# Changing a nanobody against an Immunity protein 35 domain-containing protein

The target was a protein containing an Immunity protein 35 domain. The binding site was largely helical, with some loop residues, and mixed hydrophobic side chains with charged ones. All structures and binding effects here are a model's best estimates, not measurements.

Target sequence: MDQDIVMRARVMLLSANRRVVRGVEGLWIYRILTRVEPEAYGSKLAYVLVEASTSPLVRDLPERRMALLDEAVAVATALSPANPFRDKVLARALAAKRRELEGPPSAS

Starting nanobody: EVQLVESGGGLVQAGGSLRLFCAASGFTLSSLVMAWLRQAPGKRREWVALIFPDGNTLYADSVKDRFTISRDNAKNTVSLQMNSLKPEDTAIYFCARYLLTFIDLWGQGTQVTVSS

The predicted pose of the binder on its target:
């Protein structure tokens, strides 16, 4: 276990001074922290993974968008049924995955 | 064309210092997560240091307090200051660009050799 990387992730979280750190920083922070405290951070990880799937950085990378959404579903599914955020973040991840699989109507 | 080019590697005695540079061309690195990784002979490529767009940094335990990653946005470069070098730091060092959490571009690498 890399305790220094976990400690640095906690410092980054505190420095952000926000309920949810978003963007690429949140994605890295919550992935690190979920490995050691899955019930505390897994719902936030699932949330930021879905958000990341809409990033301009993966606009032209459908396989990467789907990988992010698959991870979000897996993380949310792994949360205890007693976790108060599980059902909300799981439903959000499944809805986003459903939209990705169906695709938007062809835009013109 | 987009590329990353590392420089600054070489032979150095144990306890010495070395500074690596990574120049990005064809894209602006300031909004991306940038990293240094290394590959020692016979080993897998391992993560060394990250720098985030907001300036936050992360380090592997093996280099914590000895290495410092930094970014110069005006020069479009990332650097790695390596102090208190040990023979086990001997490796090819690579600069990498992340899109979110996955690497999509590597440099060619620069050799660092630390003699005892």
């Amino acid at each position: 276990m890399d305790q220094d990387i976990v400690m640095r992730a906690r410092v980054m979280l505190l420095s952000a001074n926000r309920r949810v750190v978003r963007g690429v920083e949140g994605l890295w922070i919550y992935r690190i922290l979920t490995r050691v405290e899955p019930e505390a951070y897994g719902s936030k990880l699932a949330y930021v993974l879905v958000e990341a799937s809409t990033s301009p950085l993966v606009r032209d990378l459908p396989e990467r968008r789907m990988a992010l959404l698959d991870e979000a579903v897996a993380v949310a599914t792994a949360l205890s049924p007693a976790n108060p955020f599980r059902d909300k973040v799981l439903a959000r991840a499944l809805a986003a995955k459903r939209r990705e699989l169906e695709g938007p109507p062809s835009a013109s | 064309e987009v590329q990353l080019v590392e420089s600054g590697g070489g032979l150095v005695q144990a306890g010495g210092s070395l500074r690596l540079f990574c120049a990005a061309s064809g894209f602006t690195l300031s909004s991306l997560v940038m990293a240094w990784l290394r590959q020692a002979p016979g080993k897998r490529r391992e993560w060394v240091a990250l720098i985030f767009p907001d300036g936050n940094t992360l380090y592997a335990d093996s280099v914590k307090d000895r290495f410092t990653i930094s970014r110069d946005n005006a020069k479009n470069t990332v650097s790695l200051q390596m102090n208190s070098l040990k023979p086990e730091d001997t490796a090819i060092y690579f600069c990498a660009r992340y899109l979110l959490t996955f690497i999509d571009l590597w440099g060619q690498g620069t050799q660092v050799t630390v003699s005892s």

The nanobody is numbered sequentially, without an antibody numbering scheme. Each mutant was built on and compared with the template, the best design up to that point.

## L32F, L58I and L100Q

The predicted outcome of L32F, L58I and L100Q was a large loss of binding. Binder L32 had touched target L57, binder L58 had met target R8 and M12, and binder L100 had rested on target A52, S55, L57 and V58. The mutant had no reliable pose. Polar glutamine may have suited that mostly greasy patch poorly, but the changes were not separated.

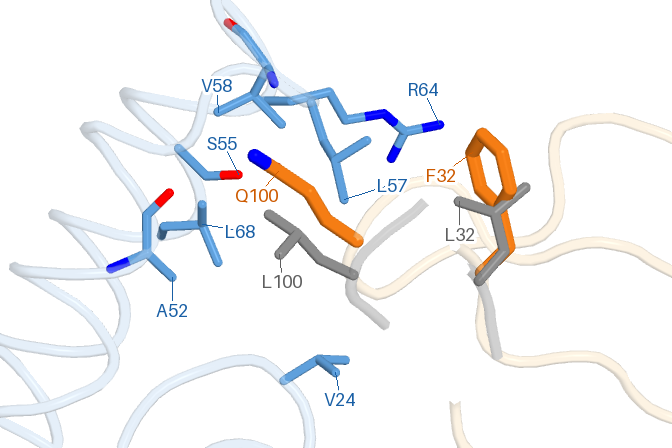
L100Q and L32F, overlaid on the earlier pose near target A52, L57 and V58, with old side chains gray, new ones orange and target residues blue. These views use one predicted model apiece and draw its polar contacts as dashes; only those that persist from model to model count as bonds in the text.

## F102W

F102W, in CDR3, seemed not to matter for predicted binding. The larger ring kept target R64 and exchanged V58 for L68, while binder L99 reached target L57. This looked like an even trade, and the template stayed.

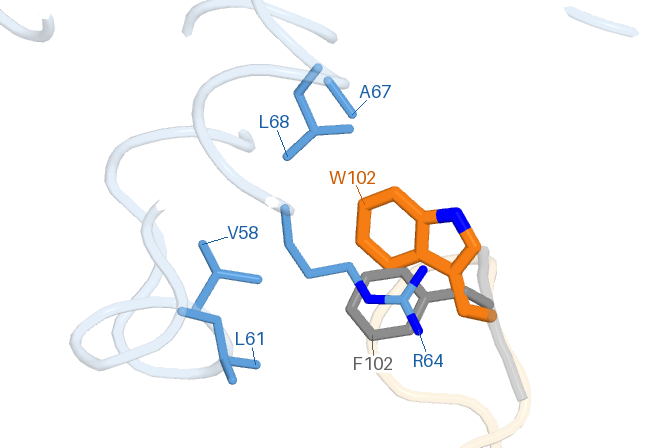
F102W near target V58, R64 and L68.

## V33T

With V33T, predicted binding went down. This CDR1 valine had lain against target V24 and W28, and the mutant could not be placed confidently. Threonine has a similar shape but adds a hydroxyl, a possible cost beside hydrophobic neighbors in this template.

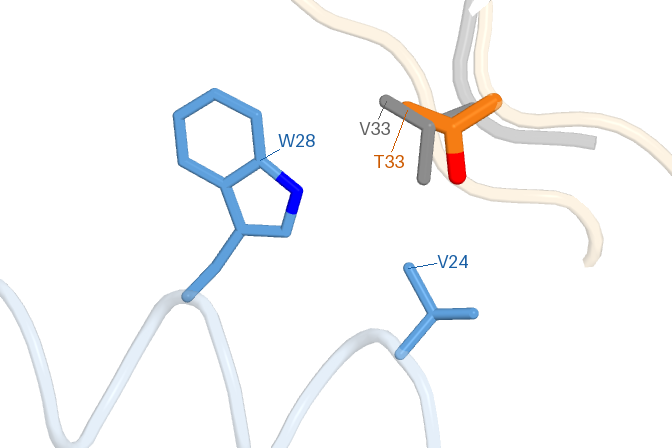
V33T near target V24 and W28.

## D54S

Introducing D54S raised predicted affinity. The CDR2 aspartate had made a backbone hydrogen bond to target E25, but also put two negative charges close together. Neutral serine still hydrogen-bonded to E25, and binder N56 joined in, although binder P53 left target V24. Relief of the repulsion probably explained the gain. This mutant became the template.

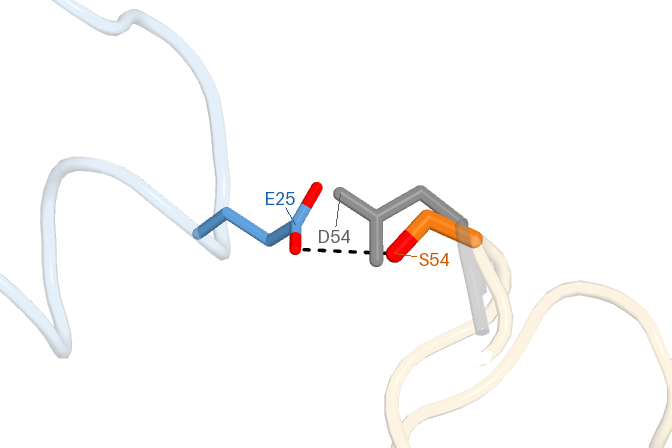
D54S beside target E25.

## Y98D

Y98D resulted in a steep loss of predicted binding. The CDR3 tyrosine had leaned on target W28, and with aspartate no dependable pose emerged. A short, charged side chain presumably could not replace a ring against tryptophan.

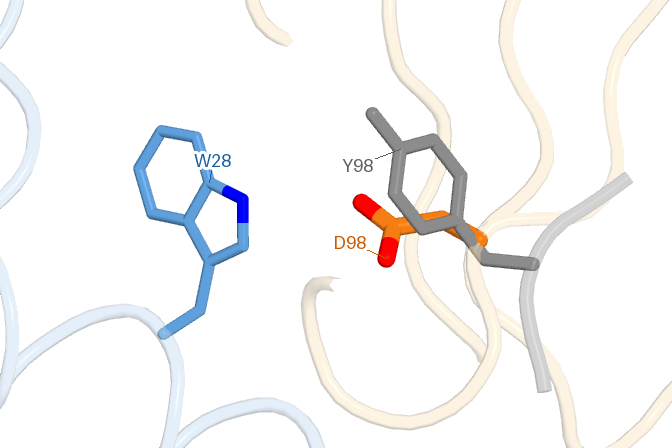
Y98D beside target W28.

## L50G, T57W and Y98F

Together, L50G, T57W and Y98F appeared to leave modelled binding unchanged. Glycine gave up the contact between binder L50 and target W28, but binder F98 held on to W28, and binder V33 and W47 gained it, with W47 leaving target I5. Binder W57 kept its backbone hydrogen bond to target R8 and added packing there. Gains may have offset losses, and none of the changes was kept.

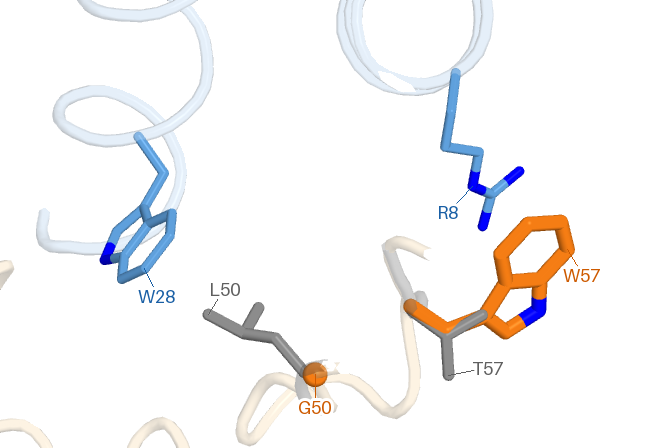
T57W and L50G with target R8 and W28.

## F52V and L100F

For F52V with L100F, the predicted direction was sharply downward. Binder F52 had spanned target M12, E25 and W28, while binder L100 had combined hydrophobic packing with a backbone hydrogen bond to W28. No convincing pose remained. Valine may have been too small, phenylalanine too bulky, or both.

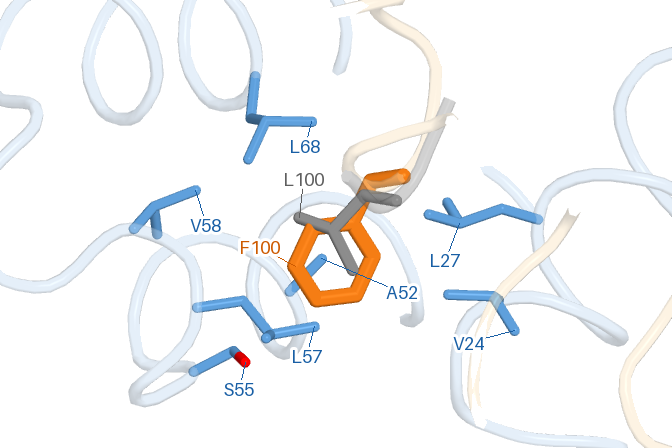
L100F near target A52, L57 and V58.

## F52L, L58V and T101S

Introducing F52L, L58V and T101S lowered predicted affinity. Binder L52 kept the phenylalanine's partners, but binder V58 left target R8 and M12 for I5. Binder S101 retained target L27 and the hydrogen bond to R31, yet no longer lay against W28 or R31. Binder L100 also lost its backbone bond to W28. Three smaller side chains probably filled the interface less well.

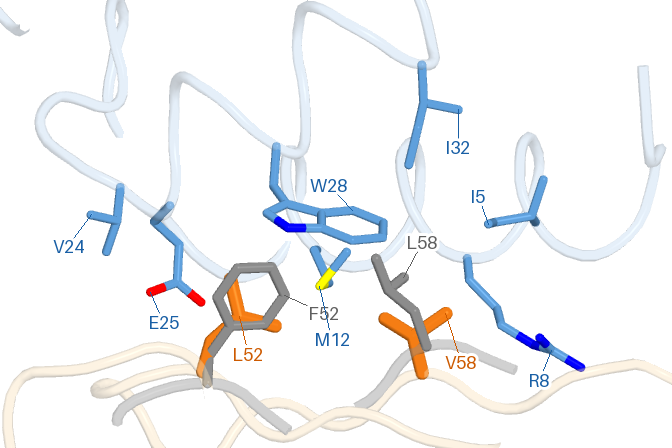
F52L and L58V near target I5, R8, M12 and W28.

## L58W, Y59I and L100W

The computed result of L58W, Y59I and L100W was much weaker binding, with no trustworthy pose. Binder Y59 had only grazed target I5, whereas both leucines had several partners. Tryptophans may have overcrowded their places, though no single change could be blamed.

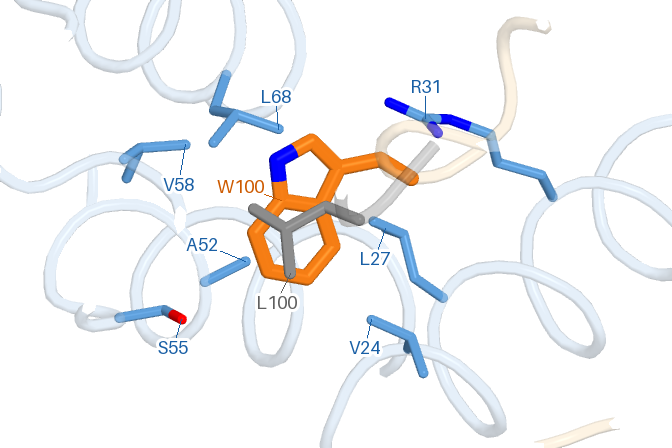
L100W near target L27, A52 and V58.

## L50A, F52W and L58F

L50A, F52W and L58F seemed to hurt predicted binding badly. These binder CDR2 residues had together covered target R8, M12, E25 and W28, and the mutant found no clear placement. Since glycine had been tolerated at position 50, albeit with other changes, the larger rings were the likelier cause.

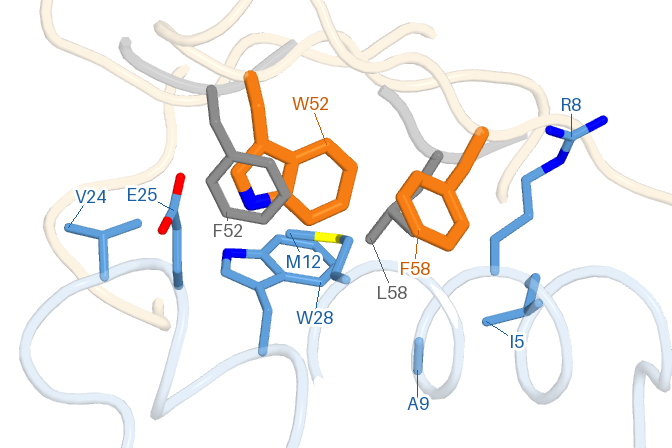
F52W and L58F near target R8, M12 and W28.

## F102W with S54 present

For F102W on the D54S template, predicted binding stayed level. Tryptophan kept target V58 and R64 but let go of L61, and binder L100 lost target S55. The bigger ring reached no new partner, and the template stayed.

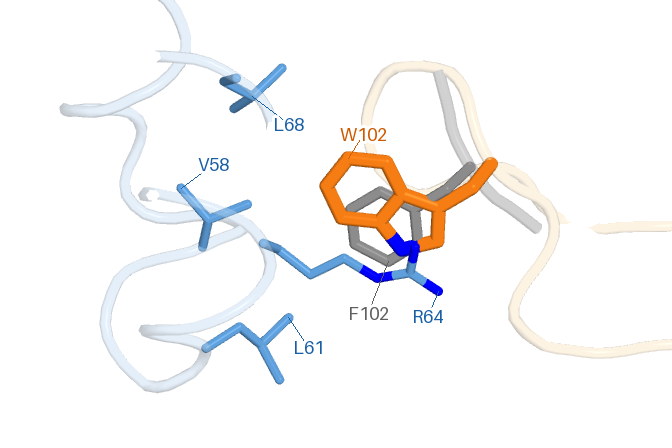
F102W near target V58, L61 and R64.

## L32W and F102W

Introducing L32W with F102W raised predicted affinity. Binder L32 had only brushed target L57, whereas W32 settled against it. Binder W102 exchanged target V58 and L61 for L68, keeping R64. Binder L99 picked up L61, while L100 lost target A52, S55 and V58.

Because F102W alone had been neutral, the gain pointed to L32W, either by itself or through the pairing. Its broad ring perhaps covered target L57 better. Both changes entered the template.

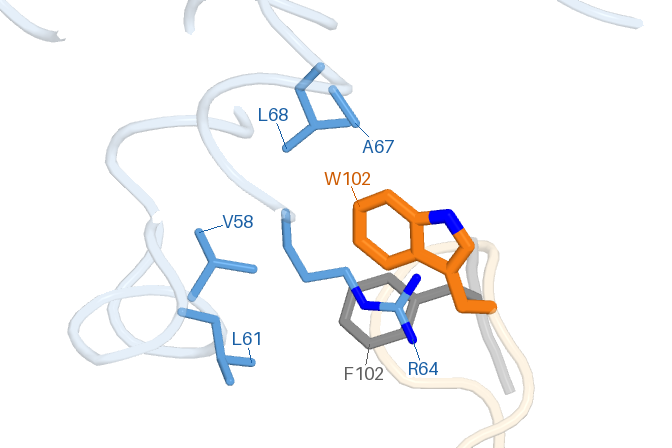
F102W near target R64 and L68.

## V33T with S54, W32 and W102 present

This time V33T produced no real change in predicted binding. Contact with target V24 faded, and binder L100 lost its backbone bond to W28. In this template the valine had touched V24 without W28, so there was perhaps less to lose than before. The change was not adopted.

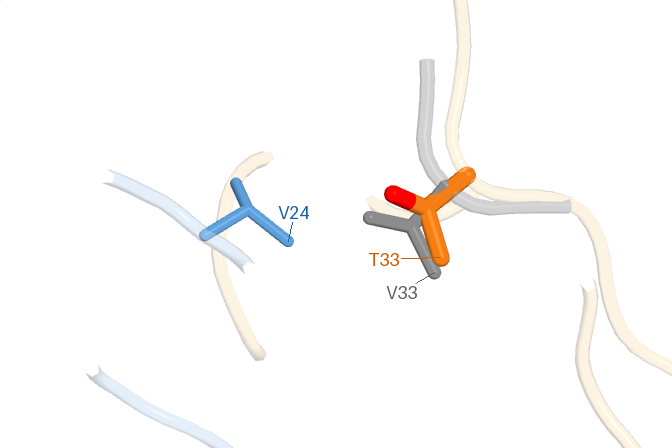
V33T beside target V24.

## L58E

L58E appeared to damage predicted binding severely. Glutamate might seem a natural partner for target R8, but it lost that contact and kept only M12. Binder D61 formed a salt bridge with R8 instead, and binder N56 left M12. The position probably needed leucine's nonpolar surface against the methionine and the arginine's hydrocarbon stem.

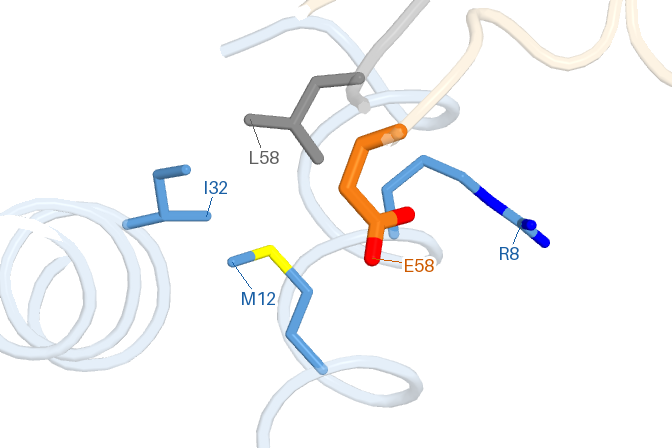
L58E near target R8 and M12.

## S54T and Y59A

With S54T and Y59A, modelled binding moved neither up nor down. Threonine preserved the hydrogen bond to target E25 and added some packing, consistent with a small neutral hydroxyl suiting this spot. Binder position 59 stayed marginal, skimming target D4 instead of I5. Neither change was kept.

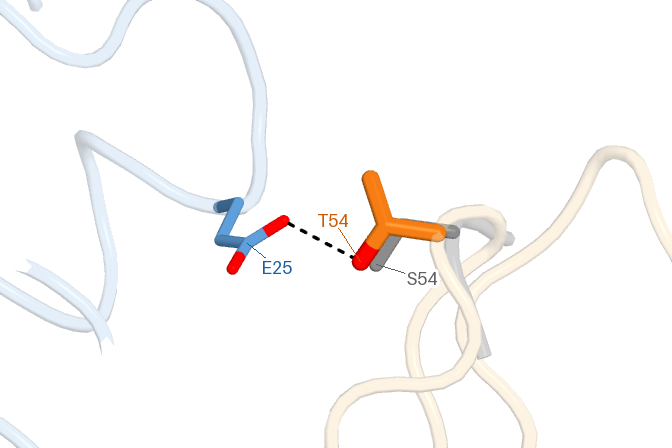
S54T beside target E25.

## L29V

Introducing L29V maintained predicted affinity. Neither side chain at this CDR1 position made lasting contact with the target, which likely explained the indifference. The template stayed.

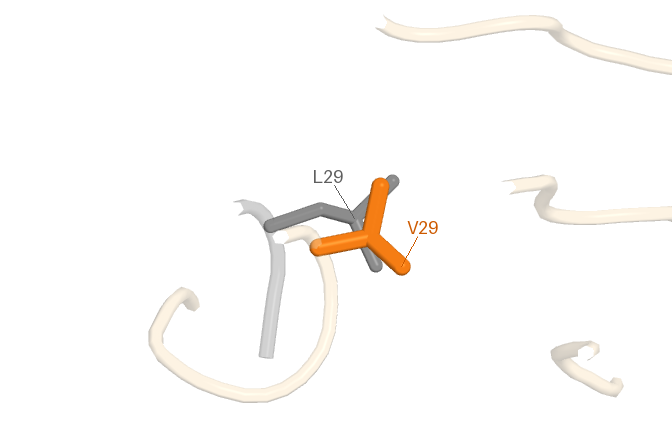
L29V, with no target residue close enough to draw.

## V33T, P53A and I103V

The predicted outcome of V33T, P53A and I103V was a gain in binding. Binder T33 scarcely reached target V24, and positions 53 and 103 had no stable contacts before or after, so direct contacts did not explain it. Elsewhere, binder W47 and L58 gained target W28 and binder N56 hydrogen-bonded to target R8, while W32 lost target L57.

V33T alone had been neutral on this template, so the other changes or their combination may have let the loops resettle. All three were kept.

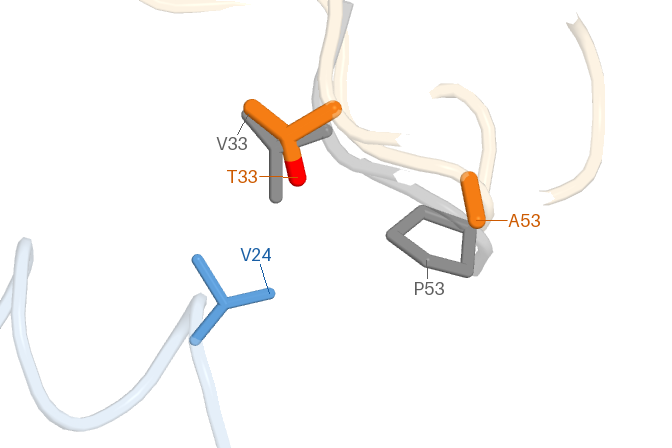
V33T and P53A near target V24.

## The resulting design

The best design overall carried L32W, V33T, P53A, D54S, F102W and I103V. It was predicted to bind far better than the starting nanobody, with moderate confidence in the modelled interface.

Final sequence: EVQLVESGGGLVQAGGSLRLFCAASGFTLSSWTMAWLRQAPGKRREWVALIFASGNTLYADSVKDRFTISRDNAKNTVSLQMNSLKPEDTAIYFCARYLLTWVDLWGQGTQVTVSS

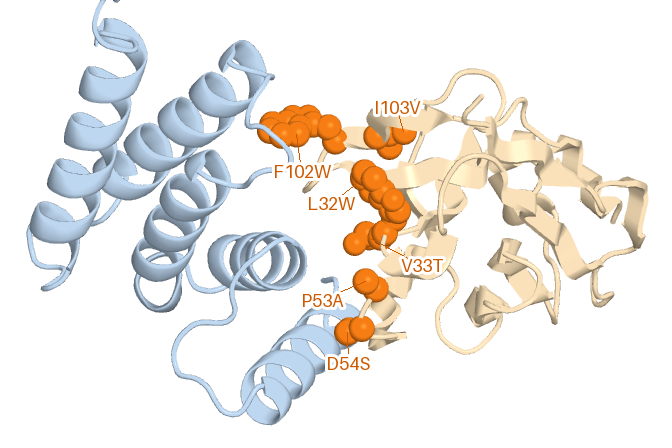
The final complex, with the target pale blue, the binder pale orange and side chains that differ from the start as orange spheres.

## What this target wants

The predictions favored hydrophobic cover around target W28, supplied by binder W47, L50, F52, L58 and Y98. An aromatic ring suited position 98 and leucine suited 58, with F52 and L58 also covering target M12. In CDR3, leucines at 99 and 100 met target L27, L57 and L61, T101 hydrogen-bonded to target R31, and W102 lay against target R64 and L68. Tryptophan at binder 32 was favored alongside W102, although its own contact did not persist.

Beside target E25, the predictions favored a small, neutral hydrogen-bonding residue at binder 54, serine or threonine, supported by N56. They argued against acidic side chains at binder 54, 58 and 98. Every mutant that replaced binder F52 or L100 also fared worse, though always with other changes present, so keeping both is the cautious choice.